# Meeting a helix-turn-helix surface: a tour of one binder's interface

What should a binder offer an arginine that stands exposed at the edge of its target's binding site? The target here is a helix-turn-helix transcriptional regulator from Bacillaceae, possibly one domain of it, and the binder is a minibinder of 93 residues.

Target sequence: MIIKAKLNEFTSTRIKKGFSQRGLGRAANLSGALINQIESNDRNPSPESAKKICDVLQVNFDDIFFTESVCKSEQEKQII

Starting binder sequence: GEEEEEEEEEEELDIVEDFASLMRIRRNEIAKRYGIKNLTVEEFLKYFINDEEIIKLIFGEDDKAFIKRQKRRAEAALKNPRLLKLLEKAVSQ

The predicted pose of the binder on its target:
């Protein structure tokens, strides 16, 4: 299972709540680089990081994130 | 004093970060919506300032004070060649 940002919602919410990328990182005890990488779709956050971000922004997980299943059966088909 | 100048410089960097991120994320959608093949930073900022459909696309409905502040931030970037260069660099990465 992979956590991905809803890029449009993530960035718009951050700005609406008055956070810079660096400021959100500081408030969530995460690096500003991680926030930038999330918004650039270069990195998927851990569950812990996603929770910290949602807590700081005071939003629900589903407002700015979604989960994507890495299907184990597709990997098994490729192996088989 | 000096702390106020440091906050203003941090605000300029925040402007660059925010609008670079917004443009990078939205540029393909905006290009498709309005038939713009190569959306430049300058064009994005001008549309943001002047076209309420772009603001709605990005932020949805929000209070007028927030929208006015974001337009003012975009205008500051558009009027400042250093910020435009920083934005162009940030968007291309």
């Amino acid at each position: 299972m992979i956590i991905k940002a809803k890029l449009n919602e993530f960035t718009s919410t951050r700005i609406k709540k008055g956070f810079s990328q660096r400021g959100l990182g500081r408030a969530a005890n995460l690096s500003g680089a991680l926030i930038n990488q999330i918004e650039s779709n270069d990195r998927n956050p851990s569950p812990e990081s996603a929770k910290k971000i949602c807590d700081v922004l005071q939003v629900n997980f589903d407002d700015i994130f979604f989960t994507e299943s890495v299907c184990k059966s597709e990997q098994e088909k490729q192996i088989i | 004093g000096e702390e106020e100048e440091e906050e203003e410089e941090e605000e300029e960097l925040d402007i660059v970060e925010d609008f670079a991120s917004l443009m990078r994320i939205r540029r393909n959608e905006i290009a498709k919506r309005y038939g713009i093949k190569n959306l430049t930073v300058e064009e994005f900022l001008k549309y943001f300032i002047n076209d309420e459909e772009i603001i709605k696309l990005i932020f949805g409905e929000d209070d007028k004070a927030f929208i006015k502040r974001q337009k003012r931030r975009a205008e500051a970037a558009l009027k400042n060649p250093r910020l435009l260069k920083l934005l162009e660099k940030a968007v291309s990465q």

The arginine is the target's Arg22. In the starting design, binder residues Glu10, Asp14 and Glu17, all on helix 1, form salt bridges with it. Further along that helix, Leu22 and Ile25 lie against the target's Leu7, Asn8, Thr11 and Ile15. Phe59 on helix 3 and Phe66 on helix 4 cover Ile15 and Lys16.

Every structure, gain, loss or tie below is computed, not measured. Whether any of these designs really binds is unknown. Each trial changes the running best, which at the outset is the starting design.

## Where three helices meet the target

What happens when L22V and R24E on helix 1 are combined with F66M on helix 4? A large predicted loss, so the starting design remains the running best. Before the swaps, Leu22 touches the target's Thr11 and Ile15, Arg24 hydrogen-bonds to Ser40, and Phe66 covers Ile15 and Lys16. The variant's pose is too uncertain to read new contacts. Arg24's positive charge becomes negative, which may matter, but the three effects cannot be separated.

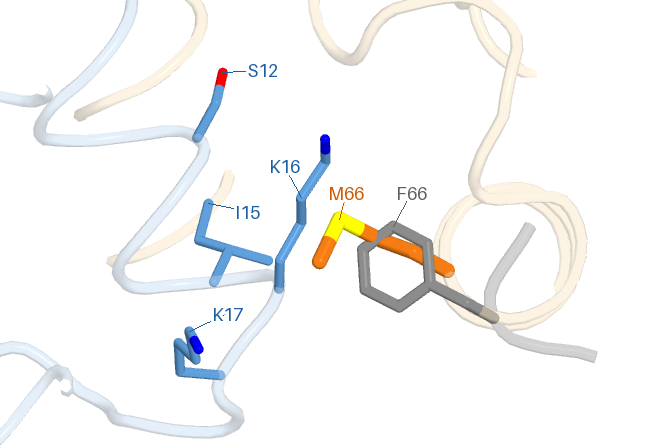
Close-up of F66M, laid onto the earlier design's pose, near target residues Ser12, Ile15, Lys16 and Lys17; the old side chain is gray, the new one orange and the target's residues blue. Dashes in these pictures mark polar contacts in a single prediction; the description keeps to bonds found in a majority of the models.

And E10V, I58A and R73Y, spread over helices 1, 3 and 4? Together they are expected to reduce affinity greatly, and the running best stays. Glu10 had paired with the target's Arg22, and valine has no charge to offer it. Ile58 had used its backbone to hydrogen-bond to Ser12, while Arg73 had no steady contact. The model gives no reliable placement for the variant, so the blame cannot be shared out.

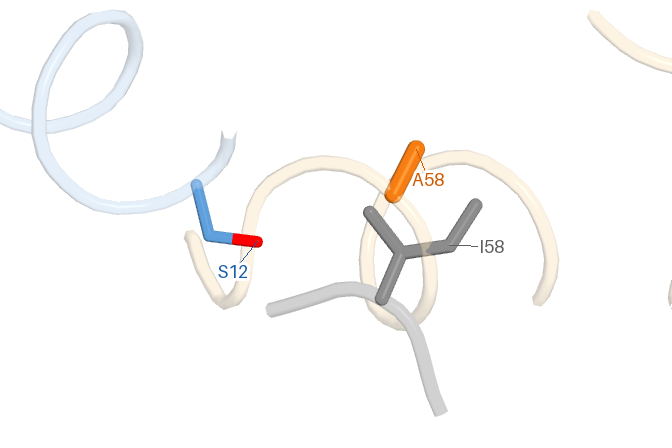
Close-up of I58A beside the target's Ser12.

## The middle of helix 1

Does I25L, one apolar side chain for another of the same size, change anything? It does: a plain predicted loss, and the swap is not kept. Isoleucine lies against the target's Leu7, Asn8 and Thr11, whereas leucine keeps Leu7 and Thr11 but loses Asn8. The difference in shape is a likely reason.

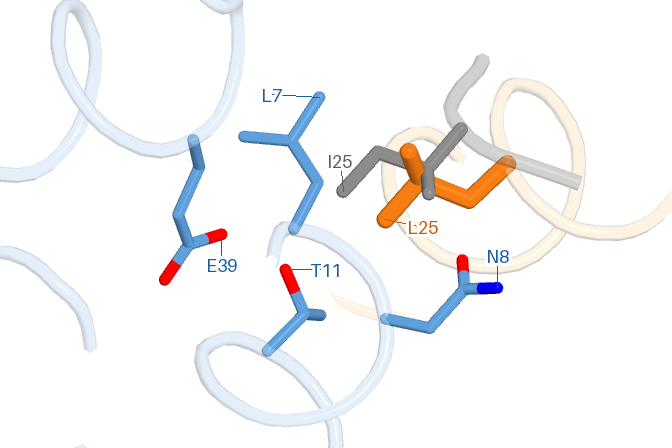
Close-up of I25L among target residues Leu7, Asn8, Thr11 and Glu39.

What if L22V is made alone? It is expected to hurt, plainly though not drastically, and the running best is unchanged. Leucine sits firmly against the target's Thr11 and Ile15; valine only grazes them. Valine is smaller, and probably fills the space less well.

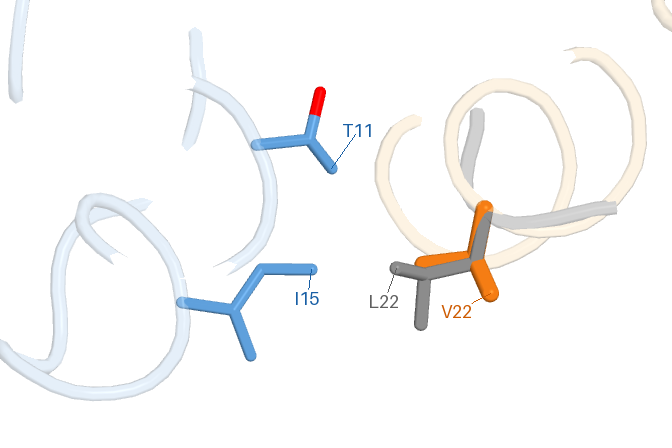
Close-up of L22V near the target's Thr11 and Ile15.

How does I25L fare when R26Q and Q70N come with it? The trio brings a large predicted loss and is dropped. Here Leu25 does reach Leu7, Asn8 and Thr11. Gln26 keeps arginine's hydrogen bond to the target's Asn8 but not its packing there, and Asn70 touches Ile15 as lightly as Gln70 did. Ile58 also loses its backbone hydrogen bond to Ser12. The drop is larger than for I25L alone, but these contacts don't show which partner is responsible.

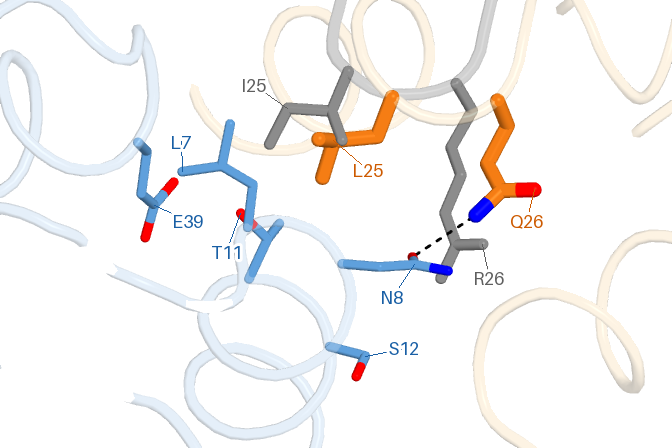
Close-up of I25L and R26Q near target residues Leu7, Asn8, Thr11, Ser12 and Glu39.

Can D14I, L22Y and F66Y be made together? Affinity is expected to fall sharply, and the running best holds. Asp14 had formed a salt bridge with the target's Arg22 and rested on Ser20; isoleucine cannot supply that charge. Leu22 and Phe66 had both lain against Ile15. With no trustworthy pose for the variant, the share of each swap stays unknown.

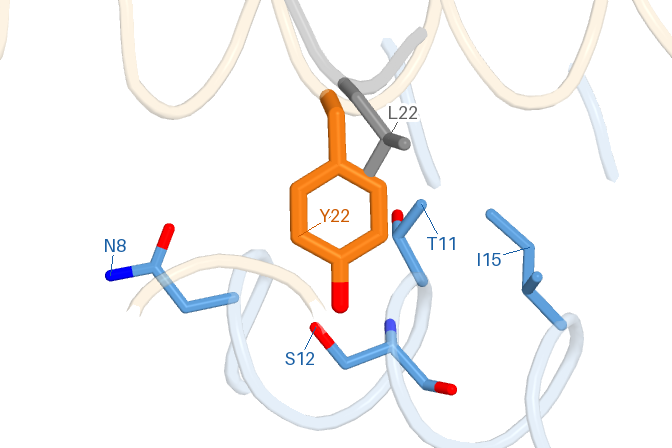
Close-up of L22Y, laid onto the earlier design's pose, near target residues Asn8, Thr11, Ser12 and Ile15.

## Between helix 1 and helix 3

What do F59Y on helix 3, E61G in the loop after it and Q70K on helix 4 do as a set? They are expected to hurt badly, and none is carried forward. Phe59 lies over the target's Ser12, Ile15 and Lys16, and its backbone hydrogen-bonds to Lys16. Glu61 and Gln70 make only light contact, with Lys16 and Ile15 respectively. The new pose is not dependable, so it cannot be said whether tyrosine itself is the problem.

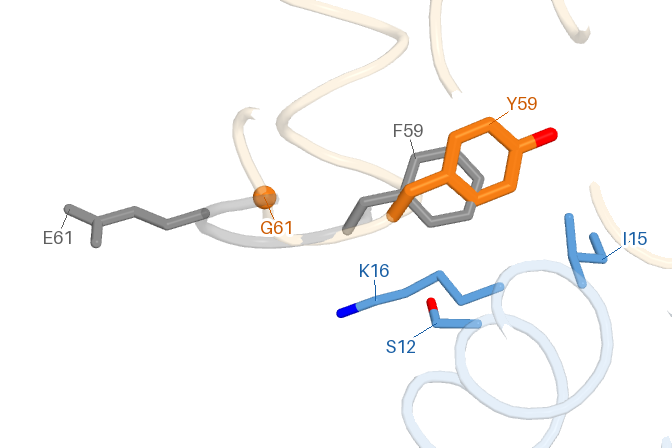
Close-up of F59Y and E61G near the target's Ser12, Ile15 and Lys16.

And L22Y with nothing beside it? Still a large predicted loss, so leucine stays in the running best. Tyr22 does lie against the target's Thr11 and Ile15, just as Leu22 did. But Phe59, across the interface, loses its packing on Ser12 and Ile15. Tyrosine's greater bulk may be disturbing its neighbor.

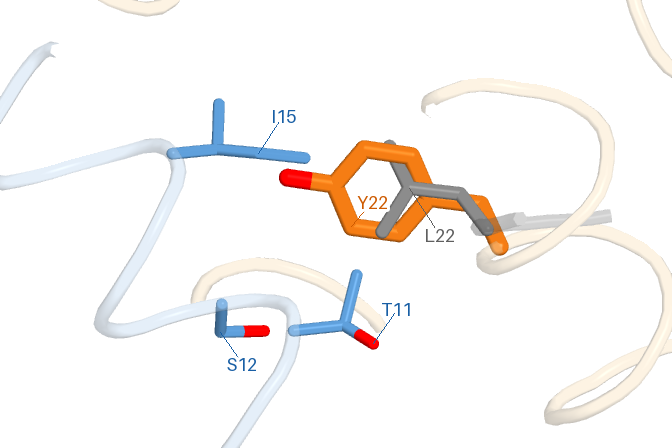
Close-up of L22Y near the target's Thr11, Ser12 and Ile15.

What comes of S21V and R26H on helix 1 with E61T in the loop? A plain predicted gain, and all three swaps enter the running best. Ser21 had hydrogen-bonded to the target's Glu39; Val21 instead rests on Thr11 and Glu39. His26 keeps both the hydrogen bond and the packing that arginine had with Asn8. Thr61 settles on Lys16, where Glu61 made only slight contact. Ile58's backbone hydrogen bond to Ser12 is lost. The added packing may outweigh that, though no single swap can claim the credit.

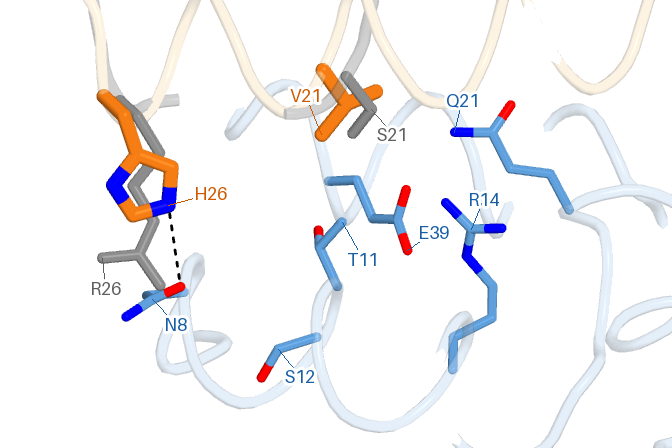
Close-up of S21V and R26H near target residues Asn8, Thr11, Ser12, Arg14, Gln21 and Glu39.

On this new background, how do L13F, V21A and F59Q do? They are expected to reduce affinity greatly, and the running best is untouched. Leu13 had lightly touched the target's Arg22, Val21 had rested on Thr11 and Glu39, and Phe59 had covered Ser12, Ile15 and Lys16. Alanine is smaller than valine, and glutamine lacks an aromatic ring, but the variant has no confident placement and the three swaps cannot be told apart.

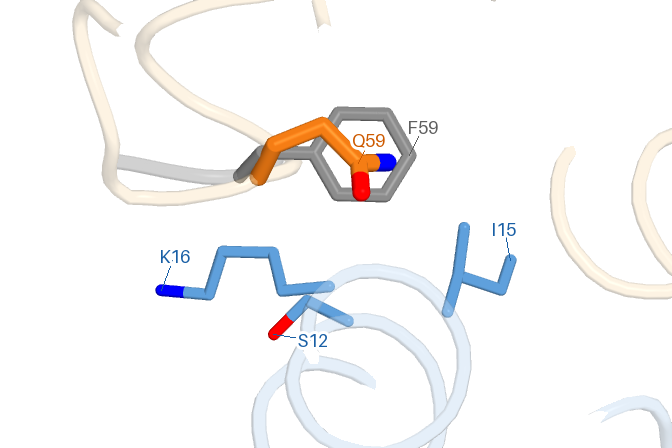
Close-up of F59Q, laid onto the earlier design's pose, near the target's Ser12, Ile15 and Lys16.

Then what of F59N by itself? A large predicted loss, and phenylalanine stays. Asn59 keeps the backbone hydrogen bond to the target's Lys16, but its side chain gives up the packing on Ser12, Ile15 and Lys16. Asparagine is small and polar, probably a poor stand-in for a broad apolar ring.

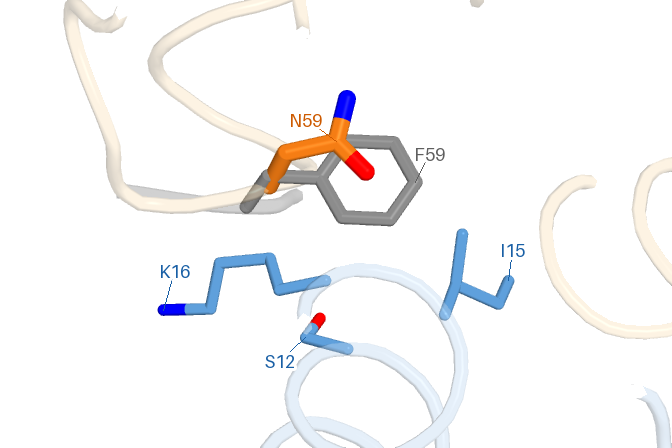
Close-up of F59N near the target's Ser12, Ile15 and Lys16.

## Along helix 1, from the Arg22 edge inward

Is Glu17 needed, or will E17L serve? The prediction is a tie, and the running best keeps its glutamate. The salt bridge from Glu17 to the target's Arg22 disappears, and Leu17 only skims Gln21 and Asn36. Meanwhile, Glu10 comes to lie against Arg22. The other acids near this arginine may soften the loss.

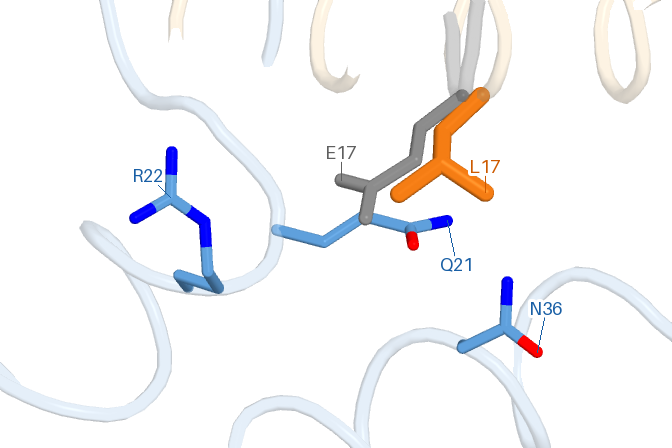
Close-up of E17L near the target's Gln21, Arg22 and Asn36.

Can a polar side chain take the place of an apolar one in I25Q? It is expected to enhance affinity, a plain gain, and Gln25 joins the running best. Isoleucine had only packed, against the target's Leu7, Asn8 and Thr11. The glutamine side chain still lies on Leu7 and Asn8, and adds hydrogen bonds to Leu7's backbone and to Thr11. Its polar amide probably suits this mixed patch.

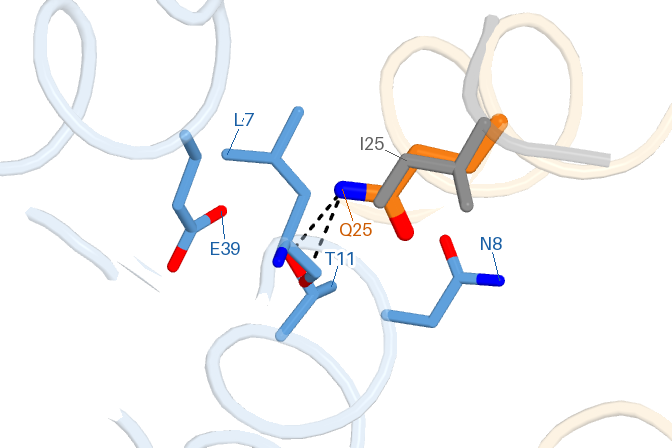
Close-up of I25Q among target residues Leu7, Asn8, Thr11 and Glu39.

With Gln25 in place, is F59N any better tolerated? No: the predicted loss is again large, and the swap is rejected. Asn59 now has only a faint contact with the target's Ser12, and even the backbone hydrogen bond to Lys16 is gone. Leu13 gains packing on Arg22, while Gln25 loses its packing on Asn8. Asparagine's small size again looks like the likeliest cause.

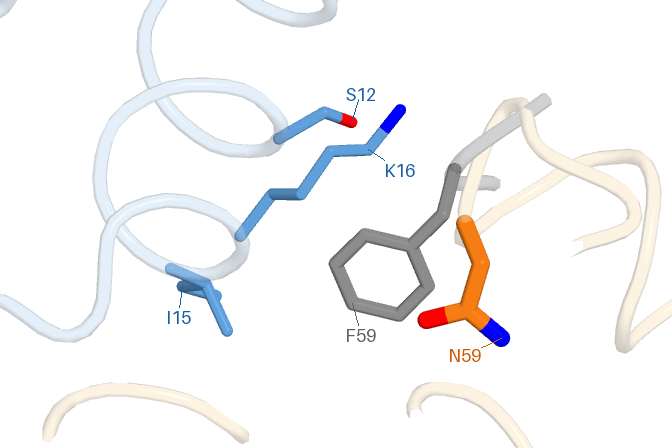
Close-up of F59N near the target's Ser12, Ile15 and Lys16, with Gln25 in the background design.

What if position 25 turns apolar again, through Q25L, alongside E7K and N80S? No predicted change to speak of, so the running best stands. Leu25 rests on the target's Leu7 and Thr11 without glutamine's hydrogen bonds, and His26 loses its packing on Asn8. Positions 7 and 80 have no steady contact before or after. The contacts don't explain why these losses cost nothing.

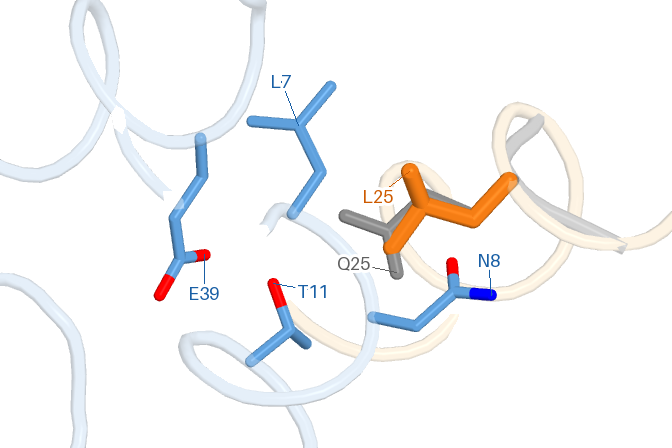
Close-up of Q25L among target residues Leu7, Asn8, Thr11 and Glu39.

Would L13I, F59L and F66E work together? They are expected to hurt severely, and the running best survives. Leu59 still meets the target's Ser12 and keeps the backbone hydrogen bond to Lys16, but loses its packing on Ile15 and Lys16. Glu66 holds on to Lys16 and loses Ile15. Ile13 touches Arg22 as lightly as leucine did. New hydrogen bonds from Gly60's backbone to Lys16, and from Arg69 to Ile15's backbone, don't make up for this. Less apolar cover over Ile15 is a plausible reason, though the swaps remain entangled.

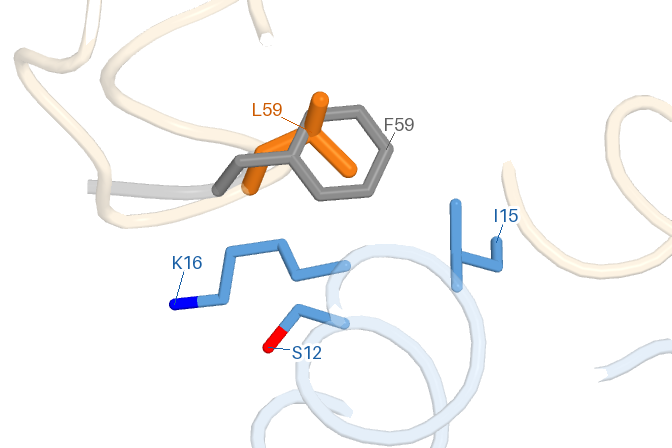
Close-up of F59L near the target's Ser12, Ile15 and Lys16.

Does one more acid near Arg22, through L13E, bring anything? It is predicted to be neutral, and leucine is retained. Glu13 does form a salt bridge with the target's Arg22, where Leu13 had only a light touch. Arg22 already has acidic partners, so another may add little.

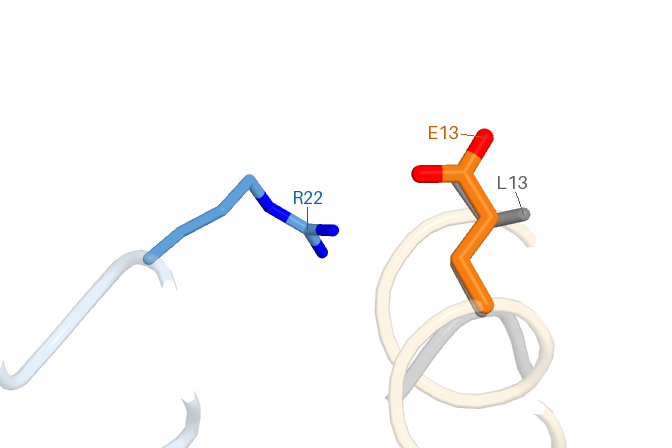
Close-up of L13E beside the target's Arg22.

The overall best is therefore the starting design with S21V, R26H, E61T and I25Q. It is predicted to be far better than the start, with a confidently modelled interface.

Final binder sequence: GEEEEEEEEEEELDIVEDFAVLMRQHRNEIAKRYGIKNLTVEEFLKYFINDEEIIKLIFGTDDKAFIKRQKRRAEAALKNPRLLKLLEKAVSQ

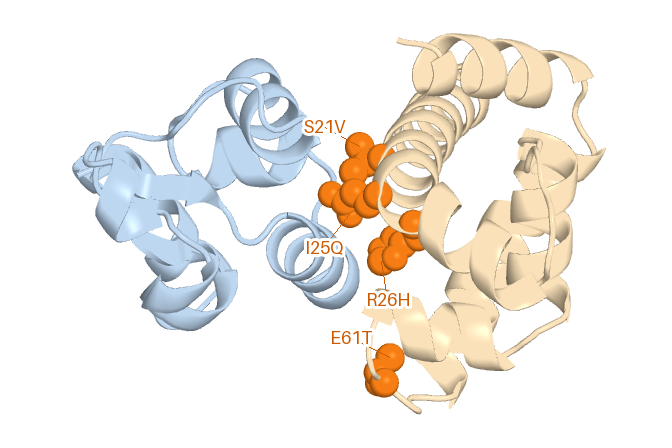
The whole final complex, with the target pale blue, the binder pale orange and the side chains that differ from the start shown as orange spheres.

## What this target wants from a binder

The predictions favor a large aromatic side chain at binder position 59, over the target's Ser12, Ile15 and Lys16. Asparagine alone is costly there on two backgrounds; tyrosine, glutamine and leucine also fail, but only in company. Position 22 favors leucine against Thr11 and Ile15: valine is worse, and tyrosine much worse. Phe66 covers Ile15 and Lys16 and seems worth keeping, though it was never changed alone.

Position 25 faces a mixed patch, where glutamine is predicted to beat isoleucine. Leucine is worse than isoleucine in the starting design, yet level with glutamine in a later trio, so hydrogen bonds there look helpful rather than essential. Val21, His26 and Thr61 are favored as a set, with their separate worth unknown.

Arg22 calls for acids, and Asp14 and Glu17 supply them in the final model. Still, Glu17 appears replaceable, and an extra glutamate at position 13 brings no predicted gain. Asp18, which pairs with the target's Arg14, was never varied.

What to avoid, on these predictions, is shrinking Phe59 to a small polar residue, or putting either a smaller side chain or a bulky ring at position 22.